Editing a minibinder against a YCII-related protein

The target, a YCII-related domain-containing protein from Actinomycetes: MKYILLAYTNKADWDSVDIESPEFLAMCQFYEDLGKELTESGEFVATEGLAHPSLTTTVRKGEGGAVAVDGPYAESKEVLASYAIVDTASHDRAVEIAARIAEAVGDTIEIRPIPDGAEGSVPADGAAPAGS

The starting binder, 84 residues long: SNNDSSFLSKFVLNIVIEKLEEKDLDERKRILNSILDELKKSDVDVSDLEDRIVKVFSDEEDRKEVRKKFKDLKKVREERRRRQ

Predicted structure:
């Protein structure tokens, strides 16, 4: 099943990062090594790094149509920095991958399944009383 | 091969580009040399980094110099791998 891993980072840490430090290079090396591992195992699907949150545009429905406003929808000390999509045999495997990222980088990782309809997803196909 | 494995460094790449764009030309060149010295010690895929860093420089001569520095990096890495 596919899972999205949403990486949230502390905004102050992002703003103060030292790209000349050996610690920053170690983070780059960690991501490279993880990417190779997941590609070799067939678990890698996609990833993107996002720009600084100051470049965010929020679009909302307004009375006269859509309205675009500069800045994030909600103010937070932790901001979405990147995402990855992995295809793993279990939720526990997706948690294991996310834990390695959190420990190596210090980000908080939110994991959400992406149902494809073939994996026995309950909410879309099942008779389960999911409260919808 | 054009495998897809370099993707996970894309977040850090965006930070590098952002920090370079904040600097003047002389400081960009100094920081780039510092980063390249560290990259000589690693096998981190630099293909996306090279293309994006080149675009940070507006002058064509500077862009050519940046490309040359990445060629030299690749040669240093190649020699290191042969000795291992």
């Amino acid at each position: 099943m596919k899972y999205i891993l949403l990486a949230y980072t502390n905004k102050a840490d992002w703003d103060s990062v030292d790209i000349e430090s050996p610690e920053f290079l170690a983070m780059c090396q960690f991501y490279e090594d993880l990417g190779k591992e997941l590609t070799e195992s067939g678990e890698f699907v996609a990833t993107e790094g996002l720009a600084h949150p100051s470049l965010t545009t929020t679009v909302r429905k307004g009375e006269g149509g859509a309205v675009a406003v500069d800045g994030p929808y909600a103010e937070s000390k932790e901001v979405l920095a990147s995402y990855a999509i992995v295809d793993t045999a279990s939720h526990d495997r997706a948690v294991e991958i996310a834990a390695r990222i959190a420990e190596a980088v210090g980000d908080t990782i939110e994991i959400r399944p992406i149902p494809d309809g073939a994996e026995g997803s309950v909410p879309a196909d099942g008779a389960a009383p999911a409260g919808s | 091969s054009n495998n897809d494995s370099s993707f996970l460094s894309k977040f850090v790449l965006n930070i590098v580009i952002e920090k370079l764009e904040e600097k003047d030309l002389d400081e960009r060149k100094r920081i780039l040399n510092s980063i390249l010295d560290e990259l000589k010690k690693s096998d981190v895929d630099v293909s996306d980094l090279e293309d994006r860093i080149v675009k940070v420089f507006s002058d064509e001569e500077d862009r050519k110099e940046v490309r040359k520095k990445f060629k030299d990096l690749k040669k240093v890495r190649e020699e290191r791998r042969r000795r291992q």

The site combines a largely nonpolar helical face of the target (Phe24, Met27, Cys28, Tyr31), neighbouring strands (Thr47 to Gly49, Ala81, Ser82) and a loop carrying Ile19 and Glu20. The binder meets it mainly with its opening loop and first two helices. Nothing here is measured in a lab: structures and outcomes alike are computed. Each mutant is compared with the reference, the best design so far, and edits always name binder residues.

1. What happens with Leu8→Tyr, Ile31→His and Val44→Asn? The mutant is predicted to be damaging, and no reliable pose emerges. Leu8 rests on target Tyr31 and Leu34, and Ile31 on target Ile19 and Glu20, while Val44 only grazes the surface. More polar side chains may suit these contacts poorly. The starting design remains the reference.

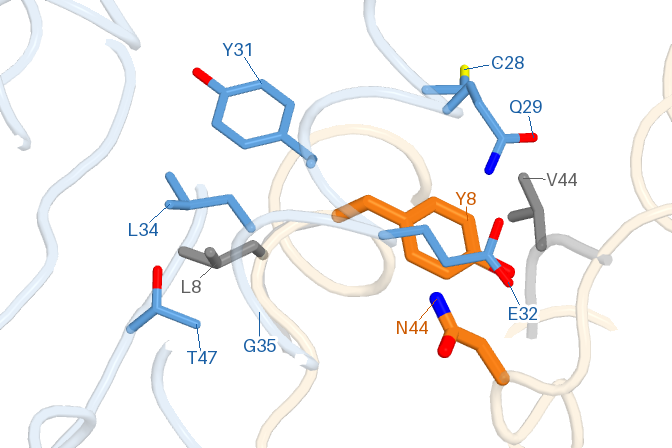
Leu8→Tyr and Val44→Asn near target Gln29, Tyr31, Glu32 and Leu34, with old side chains gray, new ones orange and target residues blue. Each close-up shows one of several predicted models, with close polar atoms joined by dashes; the description keeps to bonds found in a majority of the models.

2. How do Lys10→Arg and Ile31→Asn fare? They are predicted to be severely damaging, leaving the binder's placement uncertain. Arginine keeps the charge that pairs Lys10 with target Glu48 but changes its shape, and asparagine removes Ile31's nonpolar cover for target Ile19. Either could be responsible.

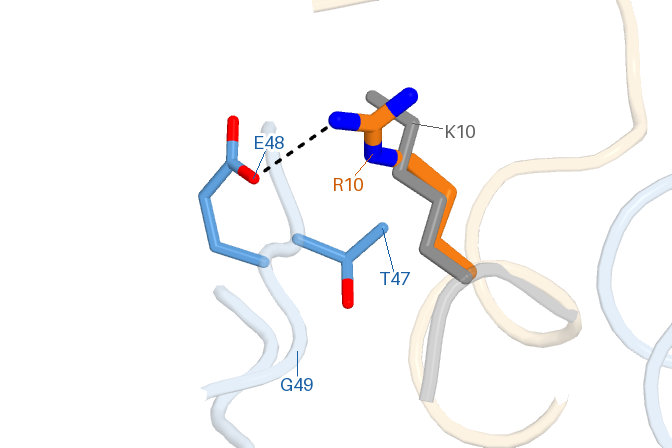
Lys10→Arg beside target Thr47, Glu48 and Gly49.

3. What about Phe11→Gly, Val12→Ile and Glu18→Leu, all in the first helix? Damaging is the prediction, without a dependable pose. Glycine removes the ring lying on target Ala81 and Ser82 and may loosen the helix. Leucine cannot keep Glu18's hydrogen bond to target Trp14. Isoleucine adds only a little bulk where Val12 meets target Phe24, Met27 and Cys28.

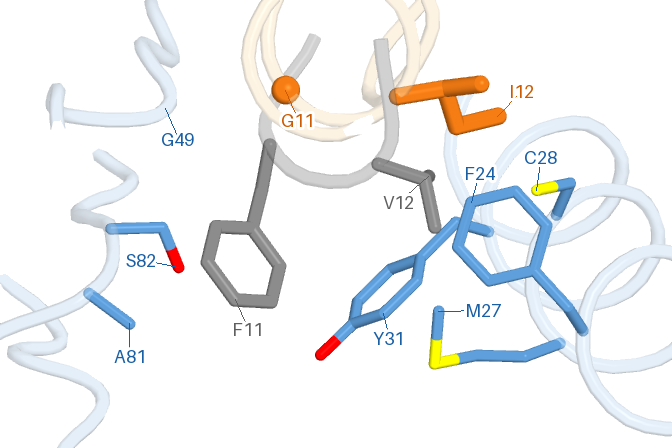
Val12→Ile and Phe11→Gly with target Phe24, Met27, Cys28, Ala81 and Ser82.

4. What do Asn14→Ser and Glu18→Lys do? This pair is predicted to be damaging, and the complex cannot be modelled with confidence. Serine may be too short for Asn14's hydrogen bond to the backbone of target Gly49, and lysine cannot accept one from target Trp14 as Glu18 does.

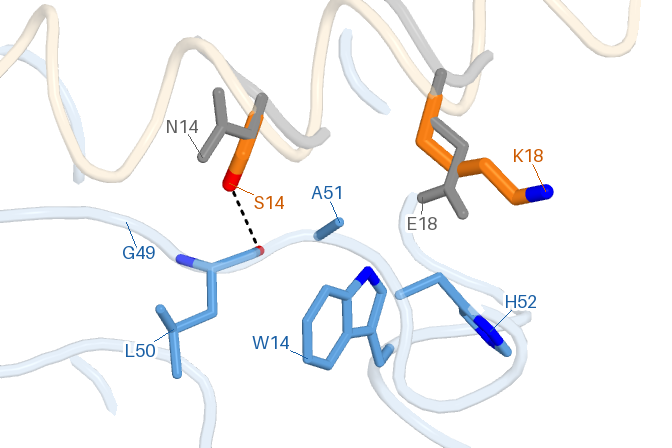
Glu18→Lys and Asn14→Ser near target Trp14, Gly49 and His52.

5. What follows from Leu8→Gly and Val12→Ala? The mutant is predicted to be advantageous and becomes the reference. Gly8 gives up Leu8's packing, and Ala12 retains only target Phe24. However, binder Phe7 now reaches target Tyr31, Ala84 and Ile101, suggesting that the vacated space lets its ring settle into a nonpolar pocket.

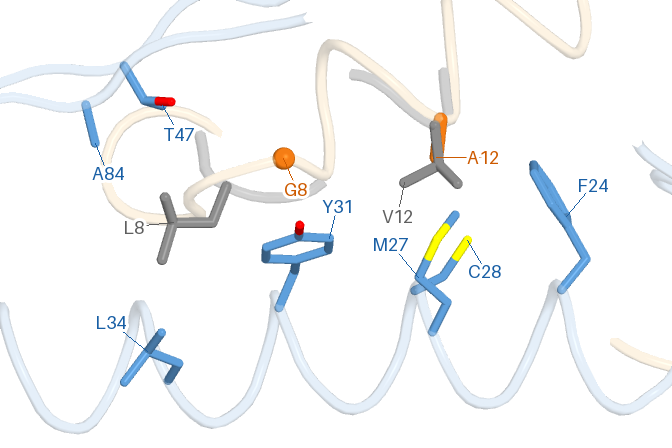
Val12→Ala and Leu8→Gly with target Phe24, Tyr31, Leu34 and Ala84.

6. How do Asp4→Leu, Phe7→Lys and Glu18→Tyr compare? Together they are predicted to be damaging. Leu4 picks up target Thr39 and Tyr18 adds packing on target Trp14, but Lys7 lies on target Phe44 and Thr47, outside Phe7's pocket. Losing that buried ring plausibly outweighs the gains.

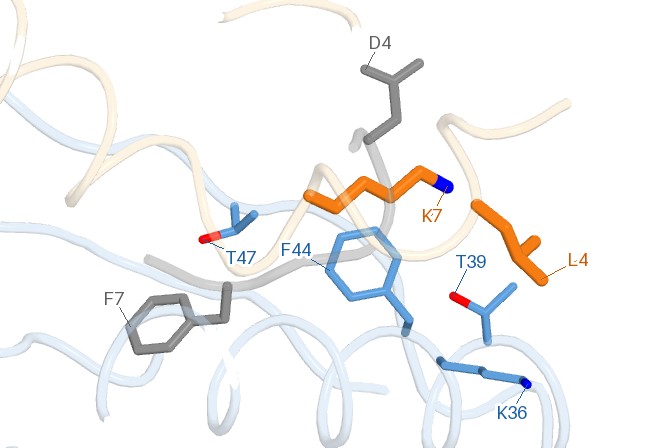
Phe7→Lys and Asp4→Leu near target Thr39, Phe44 and Thr47, with the old binder laid onto the new pose.

7. What comes of Phe7→Asp, Lys10→Arg and Glu38→Asp? The prediction is severely damaging, with no trustworthy pose. Aspartate would be costly to bury in Phe7's nonpolar pocket, and arginine again alters the partner of target Glu48. Glu38 has little contact to lose.

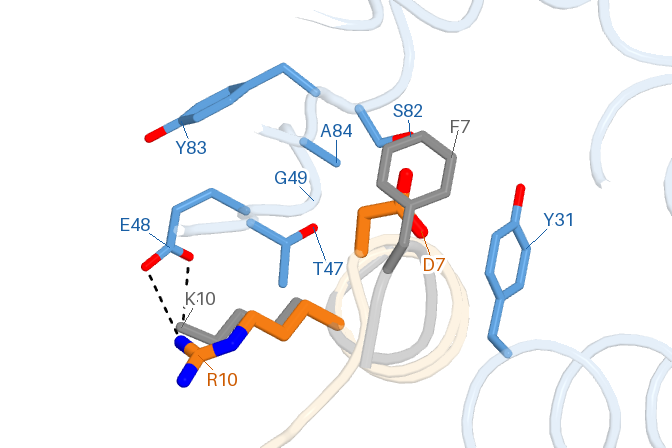
Phe7→Asp and Lys10→Arg with target Tyr31, Glu48, Tyr83 and Ala84.

8. And Lys19→Val, Ile35→Ala and Asp43→Glu? These are predicted to be severely damaging, and the binder finds no convincing position. Lys19 and Ile35 both touch target Ile19, and Lys19 also hydrogen-bonds to the backbone of target Asp15. Shortening both probably weakens the hold on this region, whereas Asp43 only brushes the target.

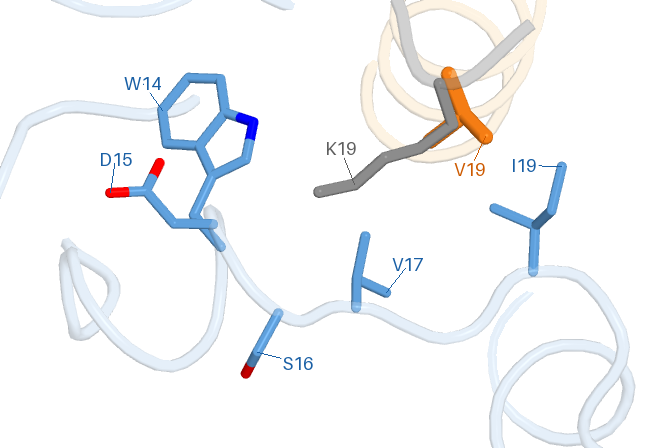
Lys19→Val beside target Asp15, Val17 and Ile19.

9. What is the effect of Val16→Ile and Val44→Ile? They are predicted to be advantageous, giving a new reference. Each keeps its partners: target Ile19 and Phe24 for helical Ile16, target Cys28 and Gln29 for the loop's Ile44. Binder Ile15 also regains target Phe24, and Glu38 settles on target Leu25. The added methyl groups may fill small gaps.

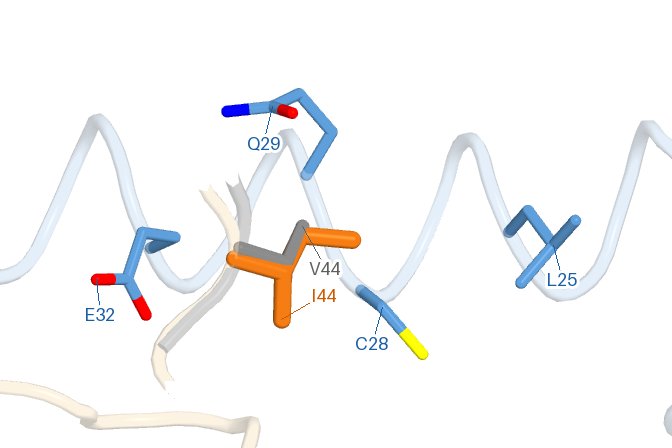
Val44→Ile against target Leu25, Cys28 and Gln29.

10. Where do Ser9→Leu, Ala12→Leu and Glu38→Lys lead? This mutant is predicted to be advantageous and takes over as the reference. Leu9 gains target Cys28, while Leu12 extends from target Phe24 across Met27, Cys28 and Tyr31, perhaps using room freed at position 8. Lys38 trades packing on target Leu25 for a hydrogen bond to the backbone of target Glu20. Fuller nonpolar coverage is a likely contributor.

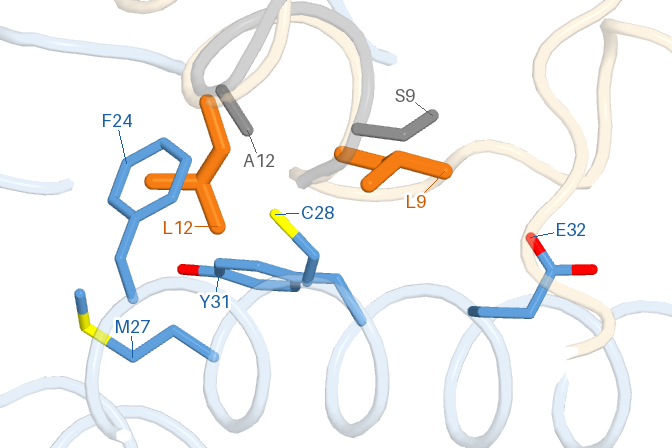
Ala12→Leu and Ser9→Leu with target Phe24, Met27, Cys28 and Tyr31.

11. What do Glu18→Tyr and Ile44→Thr bring? The pair is predicted to be damaging. Tyr18 keeps target His52 but loses the hydrogen bond to target Trp14. Thr44 hydrogen-bonds to target Gln29 but abandons the packing on target Leu25 and Cys28, and an exposed hydrogen bond may be poor compensation.

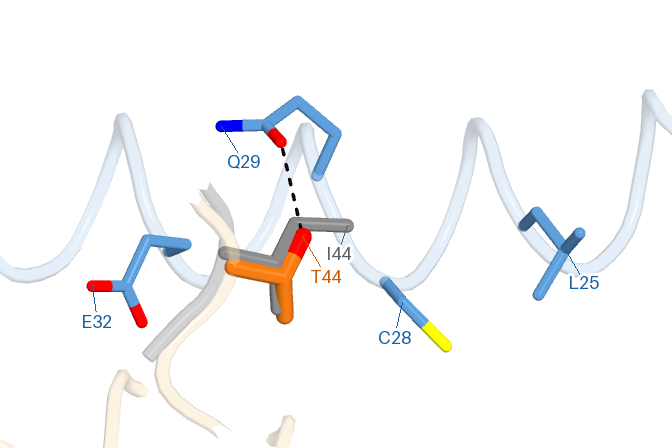
Ile44→Thr near target Leu25, Cys28 and Gln29.

12. What happens with Asp4→Ser and Phe11→Lys? They are predicted to be tolerated, with no clear change, so the reference stays. Ser4 touches target Thr39. Lys11 keeps target Ala81 and exchanges the ring's packing on target Trp14 and Ser82 for a hydrogen bond to target Thr9 and a salt bridge with target Asp107, apparently an even trade.

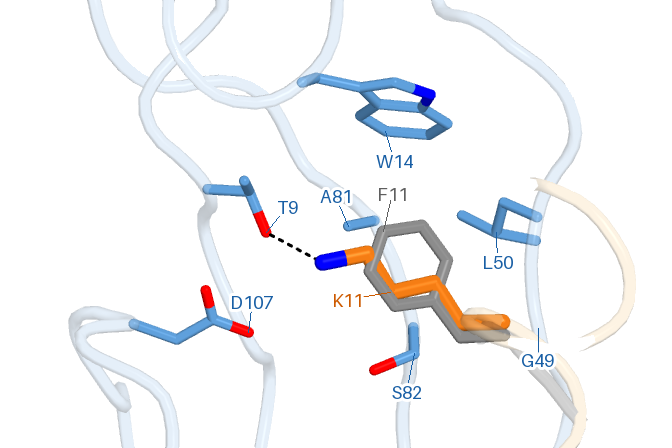
Phe11→Lys with target Thr9, Trp14, Ala81 and Asp107.

13. How do Phe7→Val, Gly8→Trp and Ile35→Phe fare? They are predicted to be damaging. Trp8 packs extensively, taking over target Tyr31, Ala84 and Ile101 from position 7, while Val7 sits on target Phe44 and Thr47. Phe35 leaves target Ile19 for Phe24. The contacts alone do not explain the loss, though a filled pocket evidently guarantees nothing.

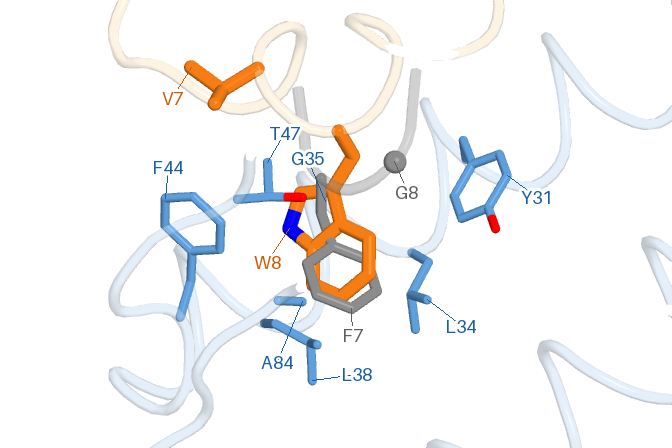
Phe7→Val and Gly8→Trp near target Tyr31, Phe44, Thr47 and Ala84, with the old binder laid onto the new pose.

14. What about Phe11→Lys, Leu13→Phe and Asp45→Ser? The combination is predicted to be advantageous and becomes the reference. Lys11 again engages target Thr9 and Asp107, and binder Asn14 adds a hydrogen bond to the backbone of target Leu50. Phe13 has no lasting target contact. Ser45 keeps the backbone hydrogen bond to target Glu32 while removing a negative charge near it, which may ease repulsion. Lys11 also appears in the neutral mutant 12, so it cannot simply take the credit.

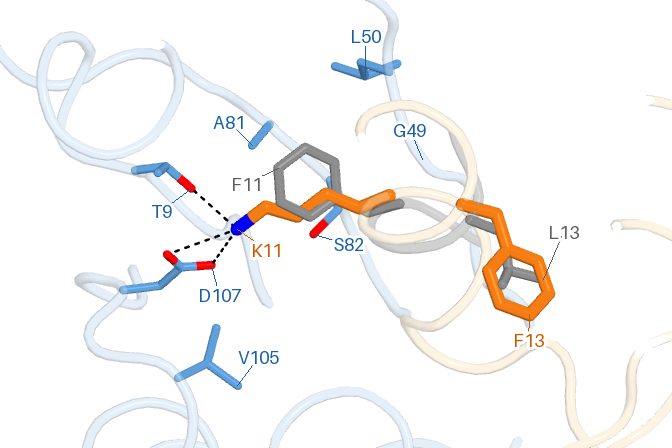
Phe11→Lys and Leu13→Phe with target Thr9, Ala81, Val105 and Asp107.

15. What do Asp26→Lys and Arg77→Gln do, in the second and fourth helices? They are predicted to be tolerated, making no real difference, and are not kept. Neither position holds a contact with the target before or after, which probably explains why their charges matter little.

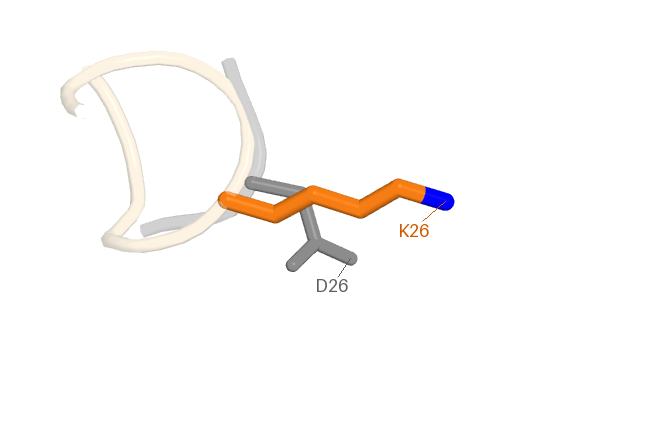
Asp26→Lys, with no target residue close enough to draw.

16. And Asp4→Ser with Val76→Ile? Tolerated is the prediction, leaving the reference unchanged. Neither the opening loop's position 4 nor the fourth helix's position 76 engages the target steadily with either side chain.

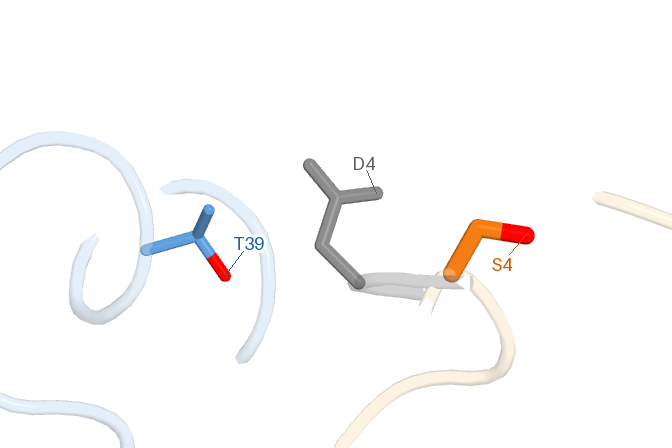
Asp4→Ser near target Thr39.

17. What results from Phe7→Trp, Ser42→Gln and Ser45→Gln? The mutant is predicted to be damaging. Trp7 reaches target Leu5 and Tyr83 and hydrogen-bonds to target Ser82, but loses target Tyr31 and Leu34, so the larger ring may fit less well. Gln42 stays marginal, and Gln45 packs on target Glu32 without the former backbone hydrogen bond.

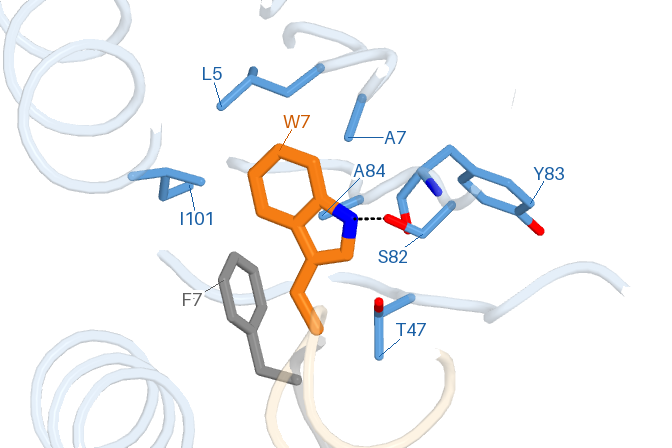
Phe7→Trp among target Leu5, Ser82, Tyr83, Ala84 and Ile101.

The best design is mutant 14, which accumulates Leu8→Gly, Ser9→Leu, Phe11→Lys, Val12→Leu, Leu13→Phe, Val16→Ile, Glu38→Lys, Val44→Ile and Asp45→Ser. It is predicted to be far better than the start, with a confidently modelled interface.

Its sequence: SNNDSSFGLKKLFNIIIEKLEEKDLDERKRILNSILDKLKKSDISVSDLEDRIVKVFSDEEDRKEVRKKFKDLKKVREERRRRQ

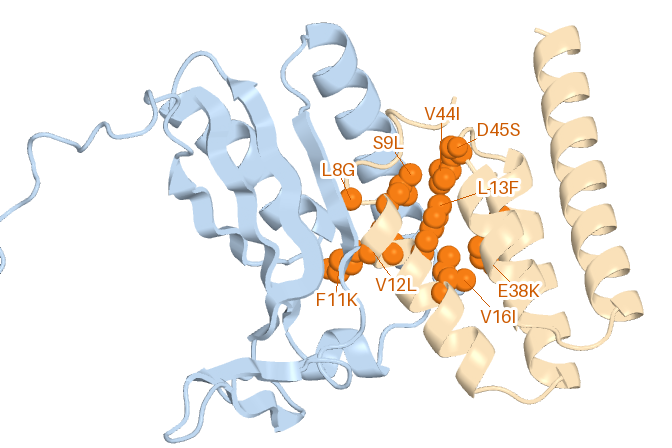
The whole final complex, with the target pale blue, the binder pale orange and side chains that differ from the start as orange spheres.

What does this target want? Every mutant combines edits, so preferences at single positions are inferences. The predictions favor a nonpolar centre: binder Phe7 in the pocket of target Tyr31, Leu34, Ala84 and Ile101, with glycine beside it at 8. Leucines at binder 9 and 12 and isoleucines at 16 and 44 cover the target's Phe24 and Cys28 face, while binder Ile31 and Ile35 hold target Ile19.

Around this centre they favor well-matched polar groups: binder Lys10 for target Glu48, Asn14 for the backbone of target Gly49 and Leu50, Glu18 for target Trp14, and Lys19 for the backbone of target Asp15. Binder position 11 accepts phenylalanine or a lysine reaching target Asp107. The predictions argue against replacing binder Phe7 or Glu18, and against large aromatics at 8, arginine at 10, polar residues at 31 or 44, and shortening 19 and 35 together.